# Antibody Fv substitutions against a DUF6879 domain-containing protein from Actinomycetes

Target sequence: MPKSPALDRSLGSRLSLDAYRREFRTRQWEIRGQESWKLERQQHFKEPGFPSWEAFNRGDWSEALTLIEAERDYLYEFSAQAARLGIDLYRVRVVEEPLDPYLQWELHLLRLREECGELIRVVGPEDVAPYESAGRLPEVVTLGDSLLYEVLYDDDGVLDGAIRYSDRETVNRWTSFIRDLYAKGEELHLYFDRKIAALTPPV

Starting Fv, with heavy (HC) and light (LC) chains each numbered sequentially: VH: QVQLVQSGAEVKKPGSSVKVSCKASGYLLVNDYINWVRQAPGQGLEWMGEIDFFRGSPYYNEKFKAKATITADKSTSTAYMELSSLRSEDTAVYYCAREFKDDGKYNIYWGQGTTVTVSS VL: DIQMTQSPSSLSASVGDRVTITCRASQDIDNLLNWYQQKPGKAPKLLIYYANKLQSGVPSRFSGSGSGTDFTFTISSLQPEDIATYFCQQFFDYSWTFGGGTKVEIK

In silico complex, binder last:
């Protein structure tokens, strides 16, 4: 029976929200010629302070989409900077059906990220179910072959810091796991065109 | 060449406000942050806050949250710090500093400093 | 808040002496620590970054060591032009915290 990679929290260091944000913004650029792998498992988050999410959250779908588009210049420059350093950014998004309204919003943002250069694939719950007998997979992002963050959220789905792992075996195991999920996934733009593009505003 | 040029010295009365500017030269990058640091006469350095140039989102040292307002104008490559309700204890040299990552190398570039004197 | 305790607050040494300044962080900050030199009327000048990496153009008599909570800055052979105040600075969390500084003078 396949098992999920273990996260032994005794091997990690707990970071507050501020420490996590500060450290990540620096370390993400110190991985020249390497990869970053992200697994997003939860179907819903809250993103206070992000204007597009706030518009979505108050029911203003047209404004939410306009504010996503306003991110294009930043995301283009972000991806150009990653490209100059030879950094590849991978994301696996687990999408359950029926679609959570948050995901309908988020997939528009992710589509823009993909257009700007992020490598994004969608997997279904059937692709992760074999690994979830002991609980849902965590939210994870790796930076090269040396760092892994288990990203933490509070009960309301708001970002609440991270646990940082620098144990090489743990980082490599999770990188391989996310890469294997990515290989099973559907390119985001194909999923988006088929399932998302024609949807009416979420309820 | 990365340079930070700050506005000139200011003499202010108690209760007034001042706005210090910090103009950055060179190419602006994503995750380009301007920090503000003060140094009172004969004292050490105190970090006041930072701002993400591209997004214009400031983050403050809690001590200075009610005193300072940090803004940025990416179209002119200029960051600003406004100090309100000035008191004599606000007399200091105020520095901007640019935290910069280029080619994966860490650098910090400092402005020349702006002296703010608060007296009657 | 991450606090930086720097010692000594001042020292006096002869030209050619080895000078050592220490900083202690209130928590593990990995190697995210800088050392600065500041001369009167001037902005701080970065000498050492990431605890032990020498900035371009800085003489090799300057060095740094340590990680976690305990950090050391060394001038291997003090020169007259090294009269200044020296600061450590953490940049591990969202804030910057400076040590109290060490004023270095020639006897």
């Amino acid at each position: 029976m396949p098992k999920s990679p273990a996260l032994d929290r005794s091997l990690g260091s707990r970071l507050s929200l501020d420490a996590y944000r500060r450290e990540f913004r620096t370390r993400q650029w110190e991985i020249r010629g390497q990869e970053s792998w992200k697994l997003e498992r939860q179907q819903h988050f809250k993103e206070p302070g992000f204007p597009s999410w706030e518009a979505f959250n108050r029911g203003d779908w047209s404004e939410a989409l306009t504010l996503i588009e306003a991110e294009r210049d930043y995301l283009y420059e972000f991806s150009a900077q990653a490209a100059r350093l030879g950094i590849d950014l991978y994301r696996v998004r687990v999408v359950e059906e029926p679609l959570d309204p948050y995901l309908q919003w988020e997939l528009h943002l992710l589509r823009l990220r993909e257009e700007c250069g992020e490598l994004i694939r969608v997997v279904g719950p059937e692709d992760v179910a074999p690994y979830e007998s002991a609980g849902r997979l965590p939210e994870v992002v790796t930076l090269g072959d040396s760092l892994l963050y288990e990203v933490l959220y509070d009960d309301d789905g708001v970002l609440d810091g991270a646990i940082r792992y620098s144990d090489r075996e743990t980082v490599n195991r999770w990188t391989s796991f996310i890469r294997d999920l990515y290989a099973k996934g559907e390119e985001l733009h194909l999923y988006f065109d088929r399932k998302i593009a024609a949807l009416t505003p979420p309820v | 060449q990365v340079q930070l040029v700050q506005s000139g010295a200011e003499v202010k009365k108690p209760g007034s406000s001042v706005k210090v500017s910090c103009k950055a030269s060179g190419y602006l990058l994503v995750n380009d942050y301007i920090n503000w640091v003060r140094q009172a006469p004969g004292q050490g350095l105190e970090w006041m806050g930072e701002i993400d140039f591209f997004r214009g989102s400031p983050y403050y040292n809690e001590k200075f949250k009610a005193k300072a307002t940090i803004t940025a104008d990416k179209s002119t490559s200029t960051a600003y710090m406004e100090l309100s309700s000035l008191r004599s204890e606000d007399t200091a040299v105020y520095y901007c500093a640019r935290e910069f990552k280029d080619d994966g190398k860490y650098n910090i570039y400092w402005g020349q400093g702006t002296t703010v004197t608060v007296s009657s | 808040d991450i606090q930086m305790t720097q010692s000594p607050s001042s020292l006096s040494a002869s030209v050619g002496d080895r000078v050592t300044i220490t900083c202690r962080a209130s928590q593990d900050i990995d190697n995210l620590l800088n050392w600065y030199q500041q001369k009167p009327g001037k902005a701080p000048k970065l000498l050492i970054y990431y605890a032990n990496k020498l900035q371009s153009g800085v003489p090799s008599r300057f060095s740094g060591s340590g990680s976690g909570t305990d950090f050391t800055f060394t001038i291997s052979s003090l020169q007259p032009e090294d009269i200044a105040t020296y600061f450590c600075q953490q940049f591990f969390d969202y804030s910057w915290t400076f040590g109290g500084g060490t004023k270095v003078e020639i006897k």

All structures and outcomes here are computed predictions, untested by experiment.

## HC F54Y

Give me a call on HC F54Y: keep, cut, or indifferent?

Prediction: Indifferent; modelled binding is flat, and the starting design remains the incumbent. Either ring in this CDR-H2 position rests against target Y74 and E77, so the added hydroxyl seems to contribute little.

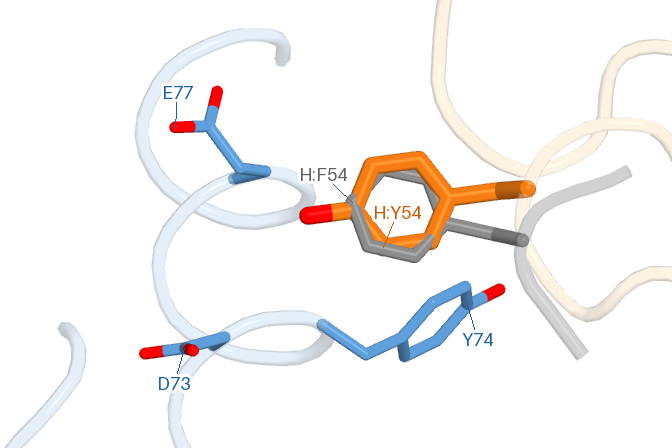
HC F54Y beside target D73, Y74 and E77, with the old side chain gray, the new one orange and target residues blue. Each close-up shows one of several predicted models, with close polar atoms joined by dashes; the description keeps to bonds found in a majority of the models.

## HC Y33H

Would HC Y33H strengthen how the binder grips the target?

Prediction: No, the expected grip is far weaker. The CDR-H1 tyrosine lies against target R25, whereas the mutant cannot be placed reliably. Histidine's smaller, more polar ring may be a poor surface for arginine.

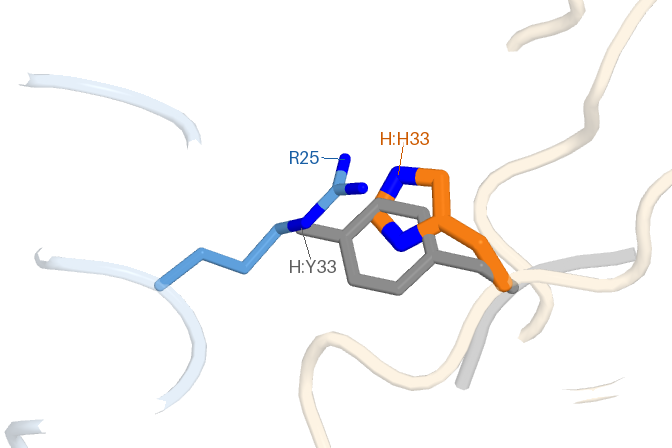
HC Y33H with target R25.

## HC K101V

Is complex formation with the target favoured or disfavoured by HC K101V?

Prediction: Strongly favoured, making this mutant the incumbent. In CDR-H3, lysine packs against target T26, while valine also meets W29 and E30. HC V30 gains contact with target W29 but loses its backbone hydrogen bond to Q81. A short, uncharged side chain probably fits this helix better.

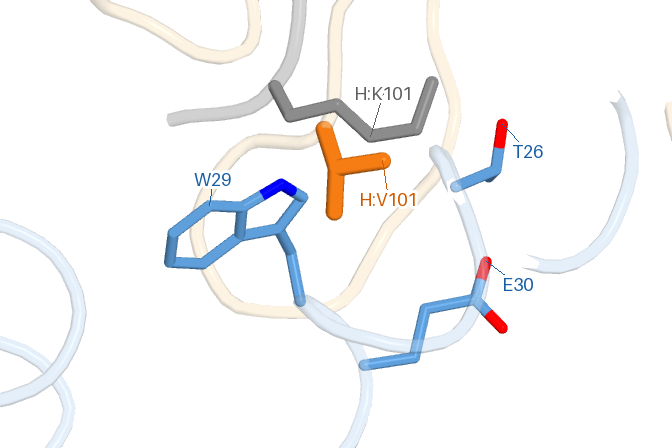
HC K101V with target T26, W29 and E30.

## HC Y33P + HC G104Y + LC D30F + LC D93H

Keep, cut, or indifferent for this combination?

Prediction: Cut; computed binding worsens sharply, and the complex has no dependable arrangement. Proline removes the ring covering target R25, and tyrosine adds bulk where HC G104 grazes target W29 and E30. LC D30F gives up a salt bridge to target R164, while LC D93 has little contact to lose. No single substitution can be blamed.

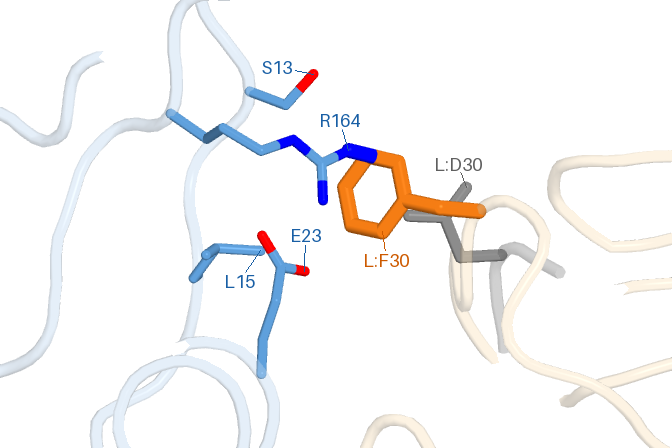
LC D30F with target S13, L15, E23 and R164.

## HC L29F + HC D103T + LC Y94E

Would these substitutions tighten the binder's hold?

Prediction: No, the modelled hold weakens, so the incumbent stays. HC F29 packs more closely than leucine against target Q81 and R84, but HC T103 forfeits the salt bridge to target R32. LC Y94E trades packing on target D18, R21 and R25 for a negative charge beside D18. Those losses plausibly outweigh the gain.

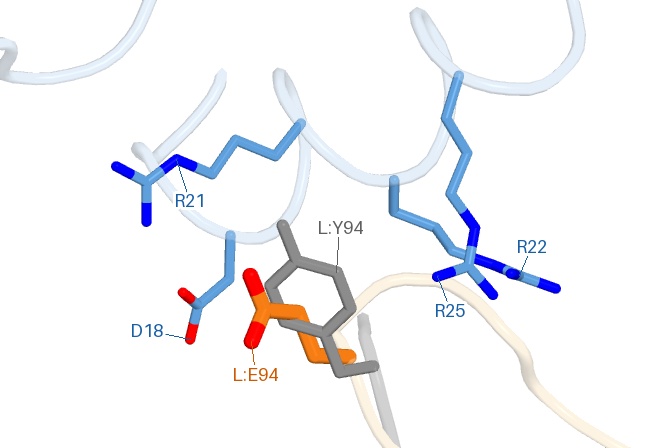
LC Y94E with target D18, R21, R22 and R25.

## HC F54Q + HC E99L + HC Y106E + LC F92G

Does this set favour or disfavour complex formation?

Prediction: Heavily disfavoured, and the mutant is dropped. HC E99L removes salt bridges to target R22 and R25, which a new one from HC E106 to R22 apparently cannot offset. Losing the rings at HC 54 and LC 92 also strips packing from target D73, Y74, E77 and A19, so the cost may be shared.

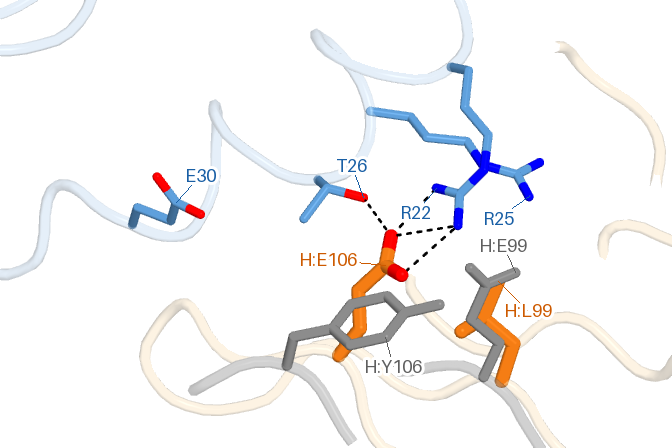
HC Y106E and HC E99L with target R22, R25, T26 and E30.

## HC V30Y + HC G104K + LC D93Q

What is your call here: keep, cut, or indifferent?

Prediction: Cut; expected binding falls steeply, with no trustworthy placement. HC V30 nestles among target W29, Y74, E77, F78 and Q81, where tyrosine may be too large. Lysine could equally crowd HC 104, and LC D93Q is not tested separately.

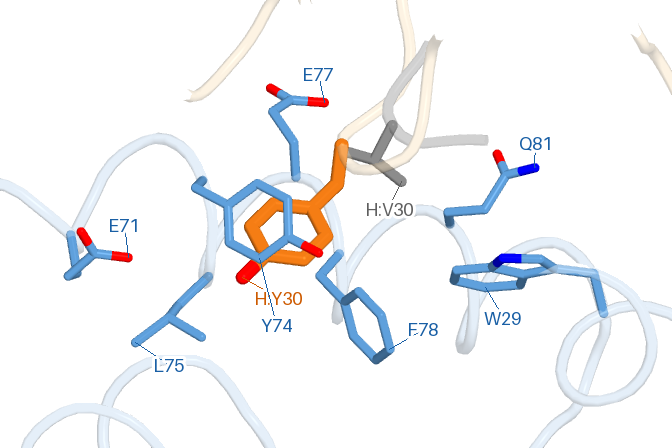
HC V30Y, laid onto the incumbent's pose, with target W29, E71, Y74, L75, E77, F78 and Q81.

## HC S57N + LC D30N + LC N31D + LC F92Y

Would this mutant grip the target more firmly?

Prediction: Yes, computed binding strengthens, and it becomes the incumbent. The CDR-L1 negative charge moves along one residue. LC D30 pairs with target R164 but sits near the like-charged E23; in the mutant, LC N30 makes only light contact and LC D31 pairs with both R27 and R164. LC Y92 adds target L15 to its packing on A19, while HC 57 stays out of steady contact. Better charge placement and broader packing may both help.

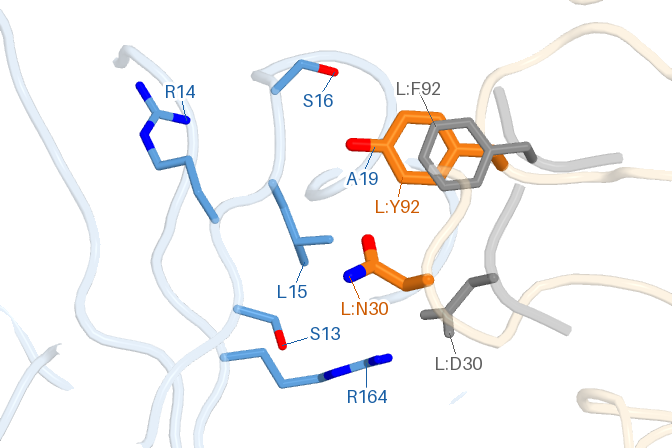
LC F92Y and LC D30N with target S13, R14, L15, S16, A19 and R164.

## HC Y33F

Is complex formation favoured or disfavoured by HC Y33F?

Prediction: Neither; it is essentially unaffected, and tyrosine stays. Phenylalanine covers target R25 as tyrosine does. Together with the histidine result, this suggests that the six-membered ring matters and the hydroxyl is dispensable.

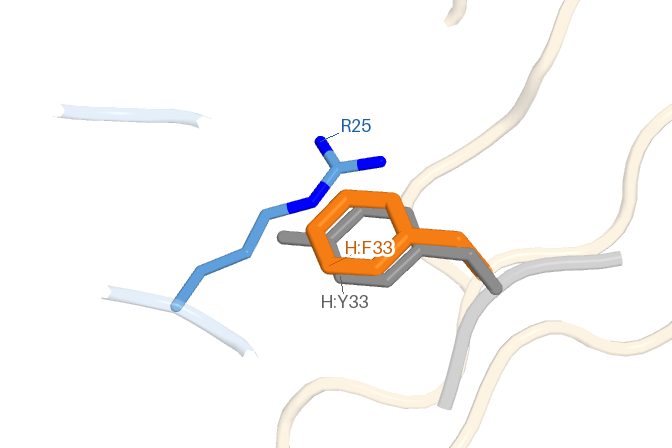
HC Y33F with target R25.

## HC V30Y + HC E50Q + LC Y92L

Should this trio be kept, cut, or met with indifference?

Prediction: Cut; modelled binding is much worse. HC Q50 loses the salt bridge to target R25. HC Y30 reaches target W29 but leaves E77 and Q81, and LC L92 exchanges target L15 for D18. HC V101 and LC Y94 also shed contacts, suggesting a wider disturbance with no isolated cause.

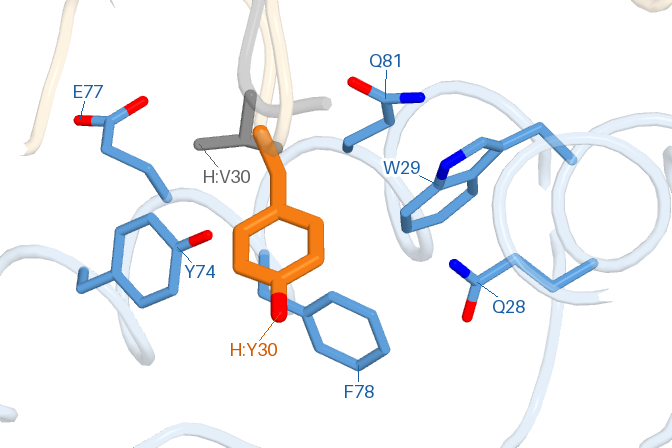
HC V30Y with target Q28, W29, Y74, E77, F78 and Q81.

## HC Y33N + HC G104W + LC Y50R + LC D93L

Would these changes strengthen the grip?

Prediction: No, the expected grip weakens greatly, and the mutant has no reliable binding position. The ring over target R25 is gone again, and tryptophan replaces a glycine next to target E30. LC Y50 packs against target R27 and hydrogen-bonds to E30; arginine there might repel R27. Any of these could contribute, as could LC D93L.

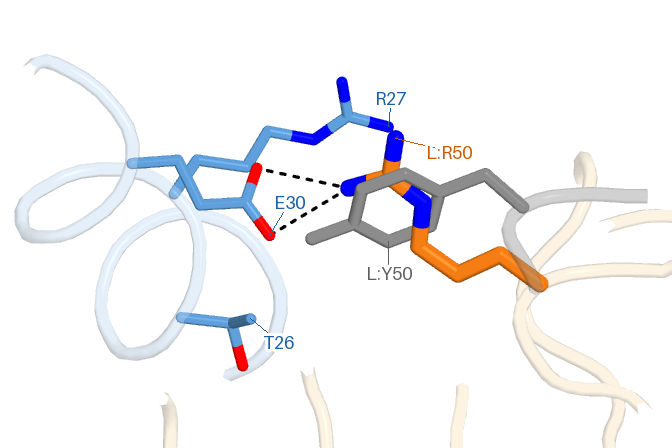
LC Y50R with target T26, R27 and E30.

## HC Y106T

Does HC Y106T favour or disfavour the complex?

Prediction: Disfavoured, so tyrosine is retained. Threonine preserves the CDR-H3 packing on target T26 and even adds a hydrogen bond to E30. The contacts do not explain the decline; perhaps the ring helps support the loop.

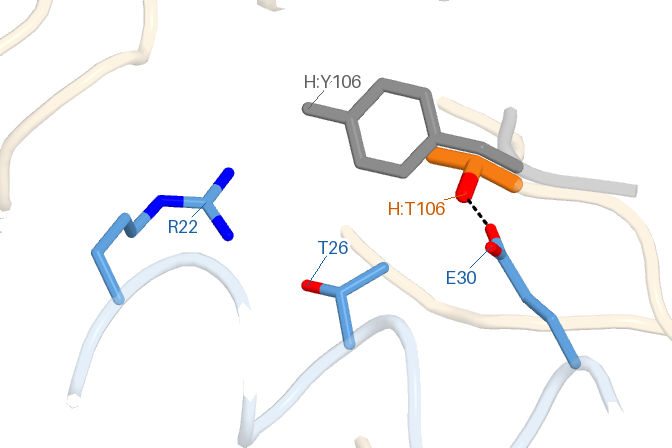
HC Y106T with target R22, T26 and E30.

## HC R55K + HC Y106D + LC Y92N + LC D93E

Give me a call on this group: keep, cut, or indifferent?

Prediction: Cut; computed binding worsens. HC K55 retains the salt bridge to target E71, HC D106 still meets target T26, and LC 93 remains peripheral. However, LC N92 gives up packing on target L15 and A19, and LC Y50 loses target E30. Removing the two tyrosines is a plausible cause.

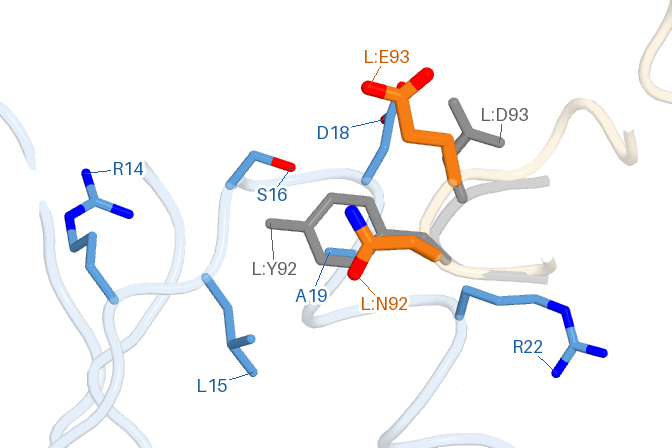
LC Y92N and LC D93E with target R14, L15, S16, D18, A19 and R22.

## LC N30S

Would LC N30S improve the binder's hold?

Prediction: No, modelled binding stays roughly where it is, and the incumbent stands. Asparagine only brushes the target strand at S13 to L15 and nearby R164. Serine hydrogen-bonds to R164, but LC D31 loses its salt bridge to that residue, so the effects may cancel.

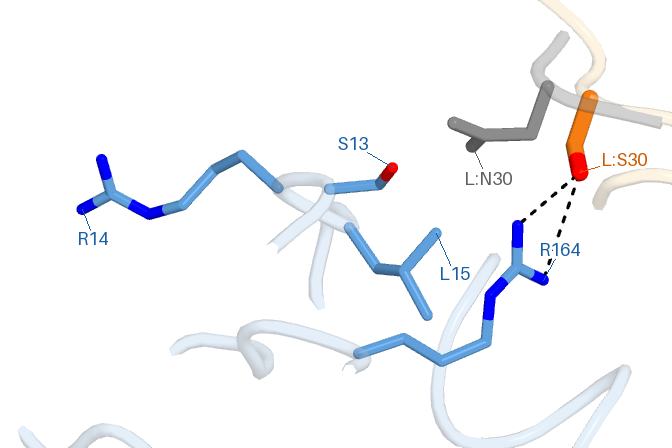
LC N30S with target S13, R14, L15 and R164.

## HC N31D + LC D93N + LC S95P

Is complex formation favoured or disfavoured by these substitutions?

Prediction: Favoured, and this mutant takes over as the incumbent. HC 31 trades a hydrogen bond to target Y74 for bonds to Q28 and W29, and packs against W29. LC N93 hydrogen-bonds to target S16, whereas aspartate only skims D18 and R22. LC P95 makes no steady contact but may stiffen CDR-L3. Together these seem to outweigh losses that include the salt bridge from LC D31 to target R27.

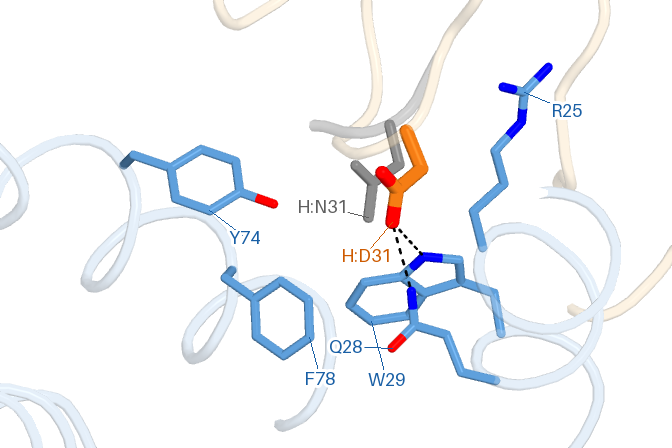
HC N31D with target R25, Q28, W29, Y74 and F78.

## HC V101S

Keep, cut, or indifferent for HC V101S?

Prediction: Indifferent; expected binding is flat, and valine stays. Serine loses target W29, keeps T26 and E30, and adds a hydrogen bond to E30. Valine's advantage over lysine therefore probably reflects compactness or loss of charge more than hydrophobicity.

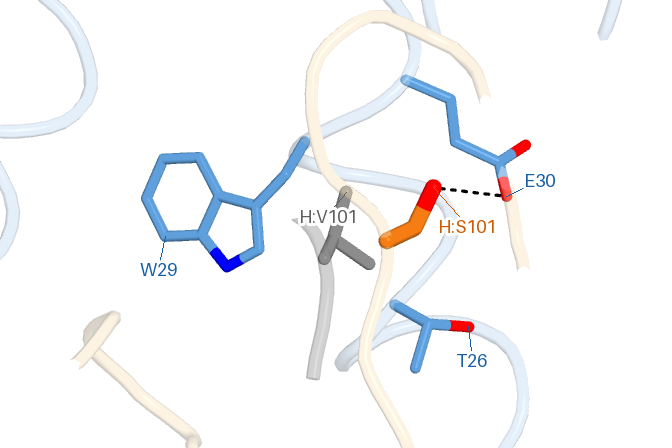
HC V101S with target T26, W29 and E30.

## The overall best design

The best design carries HC N31D + HC S57N + HC K101V + LC D30N + LC N31D + LC F92Y + LC D93N + LC S95P. It is predicted to bind far better than the start, through a confidently modelled interface.

Final sequence: VH: QVQLVQSGAEVKKPGSSVKVSCKASGYLLVDDYINWVRQAPGQGLEWMGEIDFFRGNPYYNEKFKAKATITADKSTSTAYMELSSLRSEDTAVYYCAREFVDDGKYNIYWGQGTTVTVSS VL: DIQMTQSPSSLSASVGDRVTITCRASQDINDLLNWYQQKPGKAPKLLIYYANKLQSGVPSRFSGSGSGTDFTFTISSLQPEDIATYFCQQFYNYPWTFGGGTKVEIK

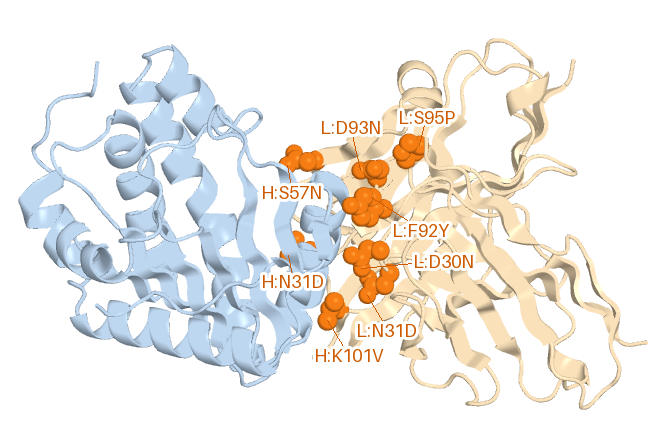
The final complex, with the target pale blue, the binder pale orange and side chains that differ from the start as orange spheres.

## What this target wants from a binder

Along the target helix carrying R22, R25 and T26, the predictions favour tyrosine or phenylalanine at HC 33, tyrosine at HC 106, and a compact, uncharged residue at HC 101. Single substitutions support these choices.

The remaining preferences rest on contacts and combined substitutions. Favoured designs meet target arginines with acids: HC E50 and HC E99 at R25, HC E99 also at R22, HC D103 at R32, and LC D31 at R164. HC V30 fills the patch around target W29, Y74 and F78, while HC R55 pairs with target E71. LC Y92 covers target L15 and A19, and HC D31 and LC N93 supply hydrogen bonds.

The predictions argue against small polar residues at HC 33 or HC 106 and, less certainly, against bulk at HC 30 or HC 104, neutralising HC E50, E99 or D103, shrinking LC 92, or placing an acid at LC 94 beside target D18.